The target is a virion structural protein.

Target sequence: MILRQLGSNQTELSLNNGNSIFFSYETPVAGFDAEDGFFKTETYYSKTTSRHINQYFKHVDENDINVVPDEYIVALVNHDVK

Starting nanobody, numbered sequentially along its chain: QLQLVESGGGLVQAGGSLRLSCTASGFTYRMGWFRQGPGKEREFVASIGYLGGSINYADSVKGRFTISRDNAKNTLYLQMNSLKSEDTAVYYCAAIELYTDIPPSSELAEDYWGKGTRVTVSS

All structures and binding effects described here are computed predictions, not laboratory measurements.

## Round 1: Ile55 and Leu98

In the binder, Ile55 makes no lasting contact, while Leu98 rests against target His79. What happens with the replacements Ile55Thr and Leu98Tyr?

Prediction: Binding is expected to stay about the same. Thr55 also lacks a steady partner, Tyr98 adds target Leu76, and binder Tyr29 gains target Ala75, but the extra contact brings no evident benefit. The starting design remains the parent, the best design so far and the basis for the next round.

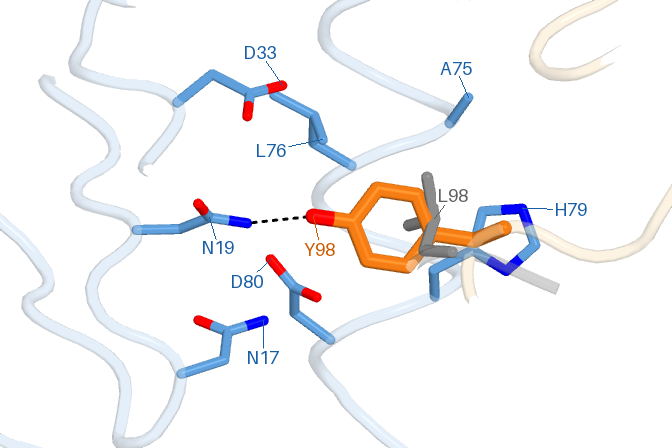
Leu98Tyr, with the old side chain gray, the new one orange, and target residues including Leu76 and His79 blue. Each close-up shows one of several predicted models, with close polar atoms joined by dashes; only those that persist from model to model count as bonds in the text.

## Round 2: Glu110

Binder Glu110 has no stable contact with the target. Does Glu110Tyr matter?

Prediction: The replacement is predicted to improve binding greatly and is carried forward. Tyr110 has no stable contact either. Elsewhere, binder Tyr29 gains target Ala75, binder Leu98 gains target Ala75 and Asn78, and binder Tyr99 loses target Asn19 and Glu35. The effect seems indirect, perhaps through the shape or charge of the binder's loop, and the contacts do not explain its size.

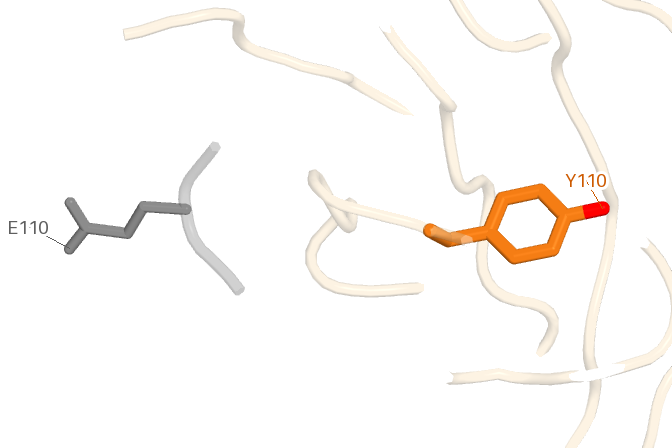
Glu110Tyr, with the old binder laid onto the new pose and no target residue near enough to draw.

## Round 3: Tyr29 and Tyr99

Binder Tyr29 hydrogen-bonds to target Asp33 and lies against the helical Tyr72, Ala75 and Leu76. Binder Tyr99 touches target Asn17, Leu76 and His79, and pairs backbone to backbone with Ala75 and Asp80. How do Tyr29Asp and Tyr99Thr fare?

Prediction: This is a far poorer predicted binder, with no reliable placement on the target. Removing both rings probably costs packing, and Asp29 would bring a negative charge toward target Asp33.

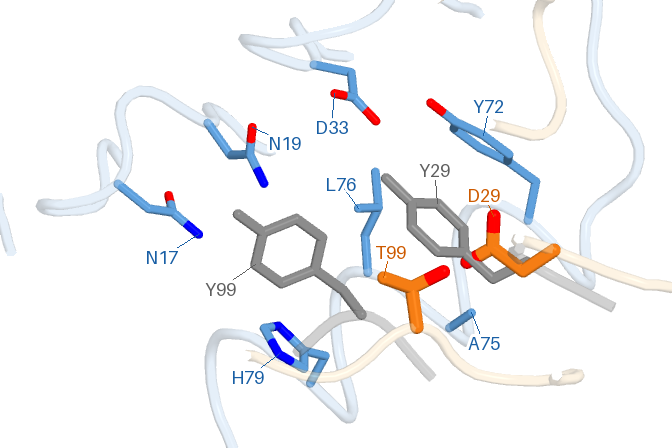
Tyr99Thr and Tyr29Asp with target Asp33, Tyr72, Leu76 and His79.

## Round 4: Tyr29 and Tyr99

The parent's Tyr29 reaches target Asp33 and the helix, and its Tyr99 pairs with the target backbone. What about Tyr29Met with Tyr99Asn?

Prediction: The pair is predicted to impair binding. Met29 still meets target Tyr72 and Leu76 but lacks the bond to Asp33, while Asn99 retains only His79. The salt bridge from binder Arg30 to target Glu35 also disappears. Methionine plausibly supplies some of tyrosine's nonpolar surface, but it has no hydroxyl to offer a carboxylate.

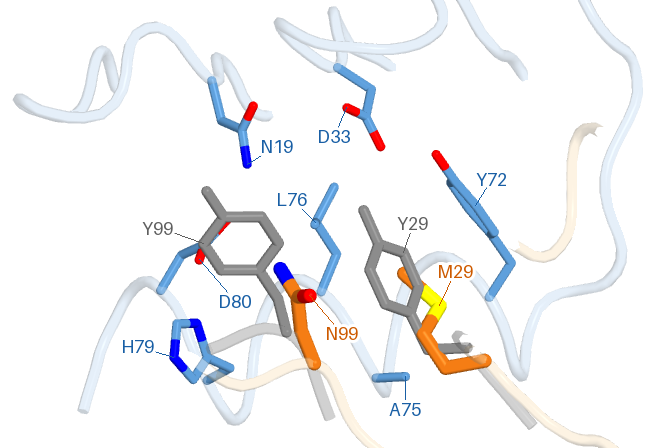
Tyr99Asn and Tyr29Met with target Asp33, Tyr72, Leu76 and His79.

## Round 5: Leu51, Glu97, Tyr99 and Thr100

Binder Leu51 contacts target Asp36, Asn66, Val68 and Tyr72. Binder Glu97 and Thr100 graze target Ala75 and Asp80 respectively, flanking the backbone-paired Tyr99. What follows from Leu51Lys, Glu97Gln, Tyr99His and Thr100Asn together?

Prediction: The variant is expected to be a stronger binder and becomes the parent. His99 preserves the backbone pairing and adds hydrogen bonding to target His79, which binder Asp101 now also engages. Asn100 settles against target Asp80 and Lys82. Lys51 loses target Tyr72 but forms a backbone hydrogen bond with Asp36, and Gln97 still only grazes Ala75. The richer polar network may help, as may a less negative binder near these acidic residues, though no single replacement can be credited.

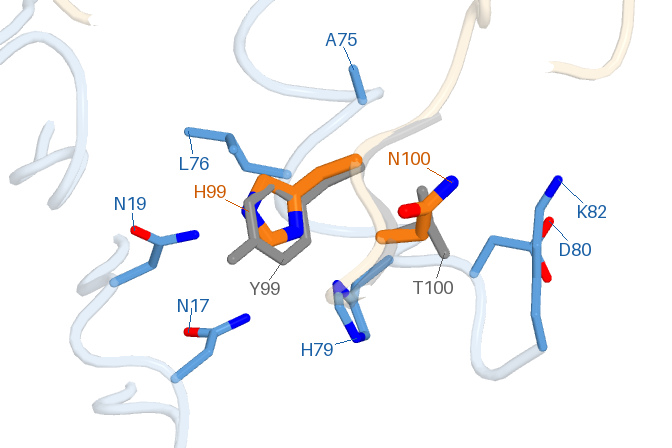
Tyr99His and Thr100Asn with target Ala75, His79, Asp80 and Lys82.

## Round 6: Phe27

Binder Phe27 leans on Glu71 and Tyr72 of the target helix. What does adding a hydroxyl through Phe27Tyr do?

Prediction: It is predicted to impair binding severely, and no dependable bound arrangement emerges. The ring's tip may lack the room or the polar partner that a hydroxyl needs.

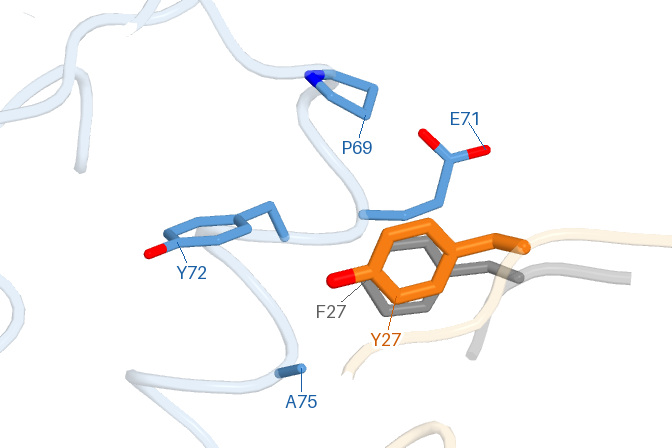
Phe27Tyr with target Pro69, Glu71, Tyr72 and Ala75.

## Round 7: Lys51, Gly53, Ser54 and Asn100

Binder Lys51 and Gly53 make backbone hydrogen bonds with target Asp36, and the lysine also touches Asn66 and Val68. Binder Ser54 meets target Glu35, and Asn100 meets target Asp80 and Lys82. How do Lys51Ala, Gly53Arg, Ser54Asn and Asn100Thr compare?

Prediction: The result is a poorer predicted binder. Arg53 and Asn54 gain hydrogen bonds to target Asn66 and Glu35 respectively, but Ala51 no longer reaches Val68, and Thr100 only skims the target loop. The lost packing may outweigh the new bonds.

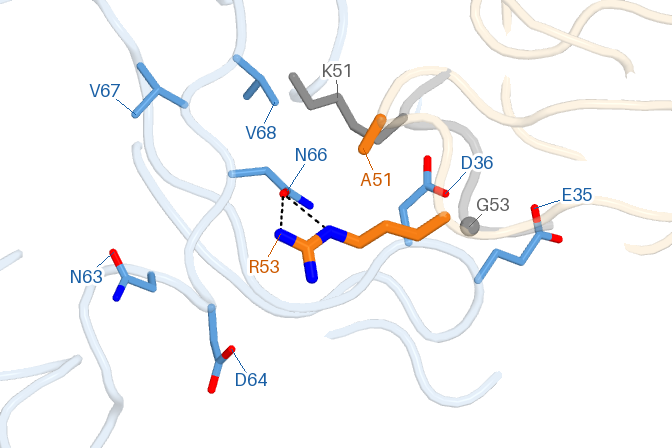
Lys51Ala and Gly53Arg with target Glu35, Asp36, Asn66 and Val68.

## Round 8: Phe27 and Asn100

Binder Phe27 sits against target Glu71 and Tyr72, and binder Asn100 against target Asp80 and Lys82. What comes of Phe27Trp with Asn100Glu?

Prediction: A much weaker binder is expected, and its position on the target is uncertain. Tryptophan may be too bulky for the site, while Glu100 could be repelled by target Asp80 despite the nearby Lys82. Their effects cannot be separated here.

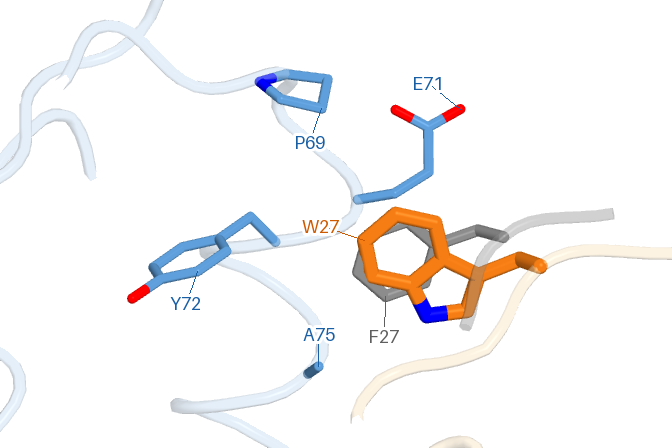
Phe27Trp with target Pro69, Glu71, Tyr72 and Ala75.

## Round 9: Phe27

Phe27Ala trims the binder side chain that meets target Glu71 and Tyr72 to a methyl group. How does binding respond?

Prediction: The variant is a far poorer predicted binder and cannot be placed with confidence. Since adding a hydroxyl and removing the ring are each costly alone, the site appears to need a closely fitting nonpolar group.

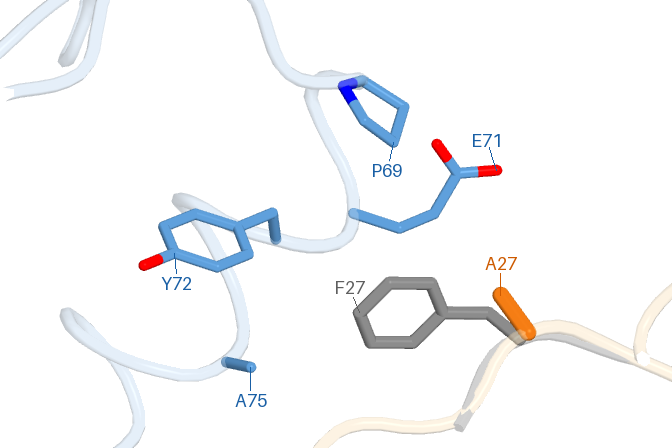
Phe27Ala with target Pro69, Glu71, Tyr72 and Ala75.

## Round 10: Phe27, Tyr29, Gly53 and Leu98

Binder Phe27 and Tyr29 cover the target helix, Gly53 bonds to target Asp36, and Leu98 touches target Ala75, Asn78 and Asp80. What is the effect of Phe27Leu, Tyr29Glu, Gly53Lys and Leu98Tyr?

Prediction: Together they are predicted to impair binding greatly, leaving no trustworthy complex to inspect. Losing the rings at 27 and 29 and putting an acid near target Asp33 are plausible causes, though neither is isolated.

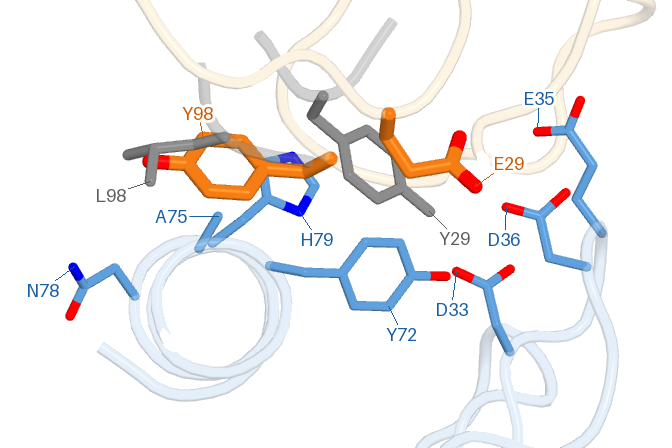
Tyr29Glu and Leu98Tyr with target Asp33, Tyr72, Ala75 and Asn78.

## Round 11: Lys51, Leu98, His99 and Asn100

Binder Lys51 contacts target Asp36, Asn66 and Val68, while binder Leu98, His99 and Asn100 line the target stretch from Ala75 to Lys82. Where do Lys51Ala, Leu98Tyr, His99Tyr and Asn100Thr lead?

Prediction: This combination is expected to be a weaker binder. Tyr98 keeps leucine's partners, but Tyr99 lacks histidine's hydrogen bonds to target His79 and Asp80, and binder Asp101 lets go of His79. Ala51 loses target Val68, and Thr100 merely brushes Lys82. A thinner network along the target loop probably contributes.

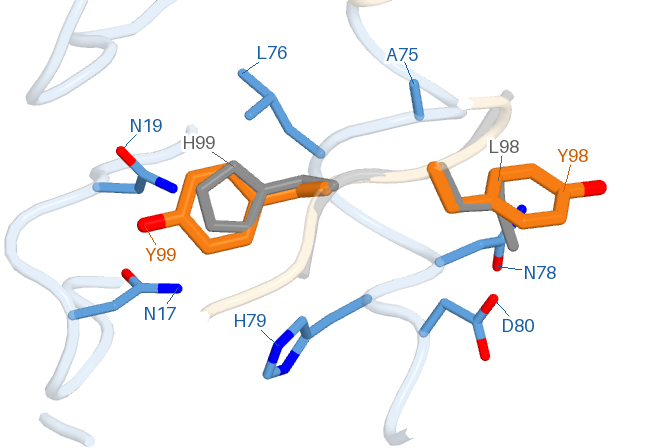
His99Tyr and Leu98Tyr with target Ala75, Asn78, His79 and Asp80.

## Round 12: Phe27 and Ser54

Binder Phe27 contacts target Glu71 and Tyr72, and binder Ser54 contacts target Glu35. What do Phe27Leu and Ser54Tyr bring?

Prediction: They give a much poorer predicted binder with no convincing bound position. Leucine is nonpolar but may not reproduce the fit of a flat ring. That agrees with the other replacements at 27, although the bulk of Tyr54 could also contribute.

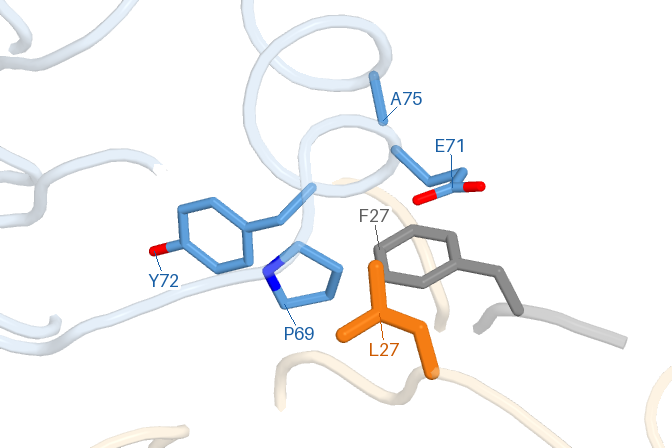
Phe27Leu with target Pro69, Glu71, Tyr72 and Ala75.

## Round 13: Gly49 and Lys51

Binder Gly49 scarcely reaches target Asp36, whereas Lys51 bonds to it and touches target Asn66 and Val68. How do Gly49Ser and Lys51His fare?

Prediction: The pair is predicted to improve binding, and both replacements enter the parent. Ser49 rests against target Glu35 and hydrogen-bonds to Asp36, while His51 keeps lysine's contacts except Val68. Binder Tyr50 gains a backbone hydrogen bond to target Asp36, and Phe27 reaches target Ala75. A small hydroxyl donor beside the carboxylate is a likely benefit, though serine is not tested alone.

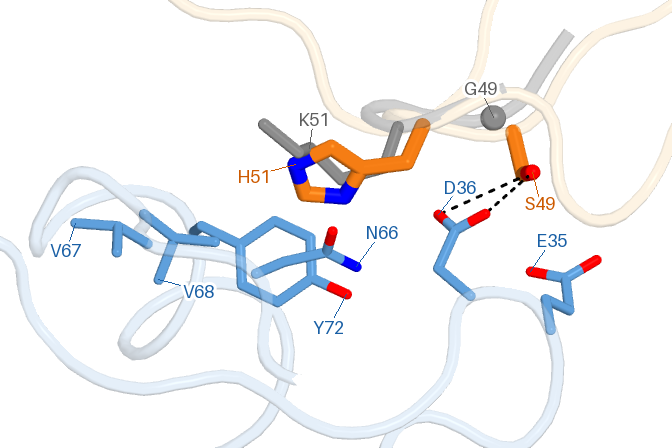
Lys51His and Gly49Ser with target Glu35, Asp36, Asn66 and Val68.

## Round 14: Asn100 and Asp101

Binder Asn100 lies against target Asp80 and Lys82, and binder Asp101 hydrogen-bonds to target His79. What if Asn100Gln lengthens one side chain while Asp101Ser shortens the other?

Prediction: A weaker binder is expected. Gln100 only grazes target His79, and Ser101 has no lasting partner. Binder Leu98 and His99 lose their links to target Asp80, and Ile102 loses target Lys82. Polarity alone seems insufficient here, and side-chain reach or the charge at 101 may matter.

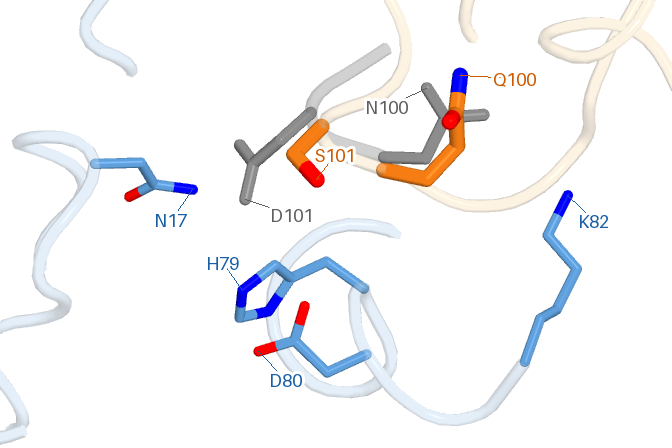
Asn100Gln and Asp101Ser with target Asn17, His79, Asp80 and Lys82.

## Round 15: Tyr29 and His99

Binder Tyr29 spans target Asp33 and the helix. Binder His99 now hydrogen-bonds to target Asn19 and His79, besides pairing with the target backbone. What results from Tyr29Asn and His99Leu?

Prediction: These replacements are predicted to impair binding sharply. Asn29 makes only faint contact with target Ala75. Leu99 touches target Ala75, Leu76 and His79 but forms none of histidine's hydrogen bonds. Both sites probably need packing and hydrogen bonding together.

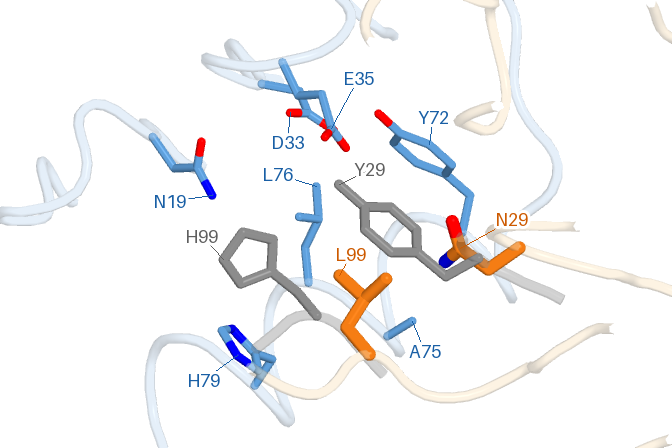
His99Leu and Tyr29Asn with target Asn19, Asp33, Ala75 and His79.

## Round 16: Tyr29 and Ser54

Binder Tyr29 bonds to target Asp33 while covering the helix, and binder Ser54 adjoins target Glu35. How does Tyr29Met with Ser54Arg compare?

Prediction: It is a poorer predicted binder. Met29 retains target Tyr72, Ala75 and Leu76 without the bond to Asp33, and binder Phe27 loses Ala75. Arg54 touches target Glu35 but forms no salt bridge. As in round 4, the missing hydroxyl is a reasonable suspect, though Tyr29Met is never tried alone.

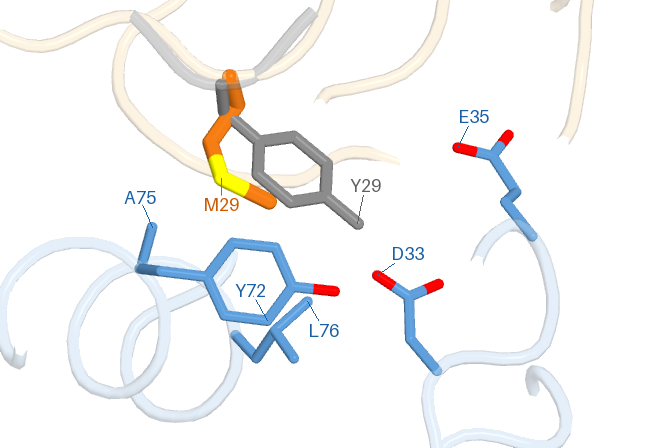
Tyr29Met with target Asp33, Tyr72, Ala75 and Leu76.

## Round 17: Leu98 and His99

Binder Leu98 touches target Ala75, Asn78 and Asp80, while His99 bonds to target Asn19 and His79. What happens with Leu98Tyr and His99Tyr?

Prediction: The variant is expected to be a weaker binder. Tyr98 loses target Asp80. Tyr99 preserves the backbone pairing and touches target Asn17, but gives up the bonds to Asn19 and His79. Leu98Tyr appears in a neutral variant in round 1, so losing histidine is the likelier cause, although the parents differ.

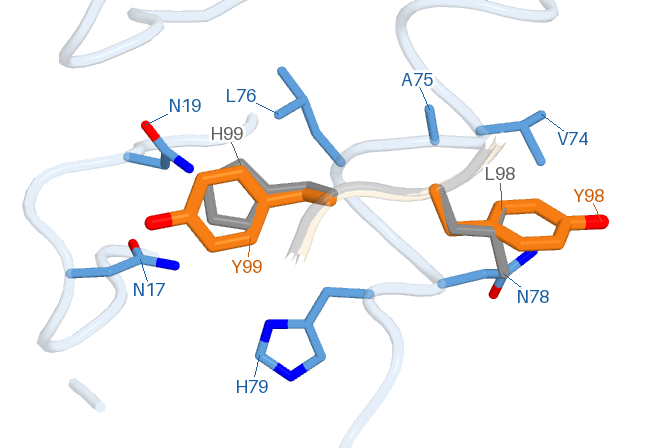
His99Tyr and Leu98Tyr with target Asn17, Asn19, Asn78 and His79.

## Round 18: Gly52

Binder Gly52 makes a backbone hydrogen bond with target Asp36. What does Gly52Gln do?

Prediction: Predicted binding is essentially unchanged, and the parent keeps glycine. Gln52 loses the bond and only brushes target Asp36. Neighboring binder residues also hold that aspartate, which may make this bond dispensable.

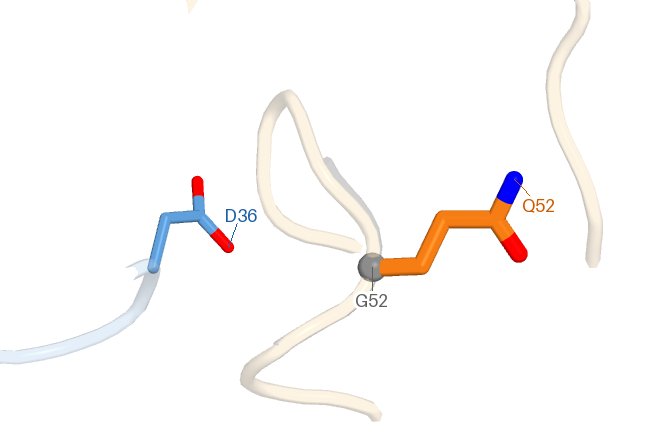
Gly52Gln with target Asp36.

## Round 19: Tyr50 and His51

Binder Tyr50 rests on target Pro69 and Tyr72, and binder His51 on target Asp36 and Asn66. Each also makes a backbone hydrogen bond with Asp36. How do Tyr50Trp and His51Arg fare?

Prediction: They are predicted to impair binding. Both new residues keep the old partners, so their own contacts do not explain the result. Binder Phe27 loses target Ala75 and Ser49 loses target Glu35, suggesting that the larger side chains may shift the fit.

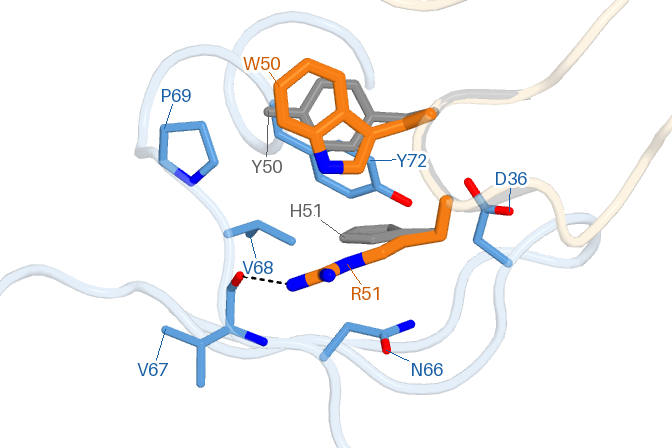
Tyr50Trp and His51Arg with target Asp36, Asn66, Pro69 and Tyr72.

## What the predictions favor

The best of the series is the round 13 design, a far better predicted binder than the start. It differs by Gly49Ser, Leu51His, Glu97Gln, Tyr99His, Thr100Asn and Glu110Tyr.

Final sequence: QLQLVESGGGLVQAGGSLRLSCTASGFTYRMGWFRQGPGKEREFVASISYHGGSINYADSVKGRFTISRDNAKNTLYLQMNSLKSEDTAVYYCAAIQLHNDIPPSSELAYDYWGKGTRVTVSS

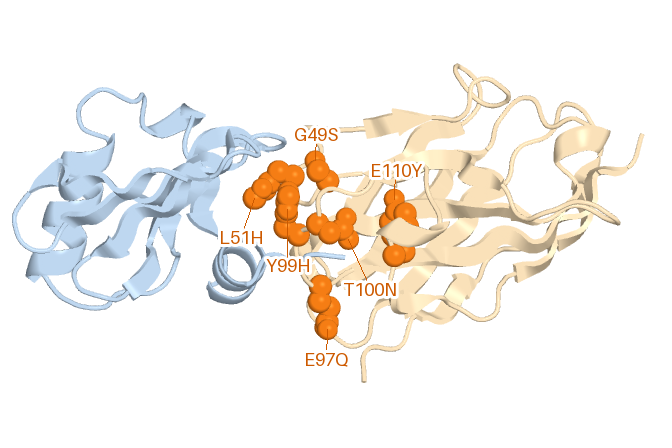
The whole final complex, with the target pale blue, the binder pale orange, and side chains that differ from the start as orange spheres.

Against the target helix, the predictions favor a plain aromatic ring at binder position 27, phenylalanine, and a tyrosine at 29 that combines packing with a hydrogen bond to target Asp33.

At the target's acidic Glu35 and Asp36, they favor a salt bridge from binder Arg30, a small donor at 49, and backbone hydrogen bonding along residues 50 to 53, with tyrosine at 50 and histidine at 51. Position 52 tolerates glutamine.

Along the target stretch from Ala75 to Lys82, they favor binder Leu98 followed by the polar His99, Asn100 and Asp101. Tyrosine is strongly preferred to glutamate at 110, apparently for indirect reasons.

The predictions argue against replacing Phe27, putting a short or acidic residue at 29, trading His99's hydrogen bonds for bulk, or enlarging 50 and 51 together. Of these cautions, only the one for Phe27 rests on replacements tested alone.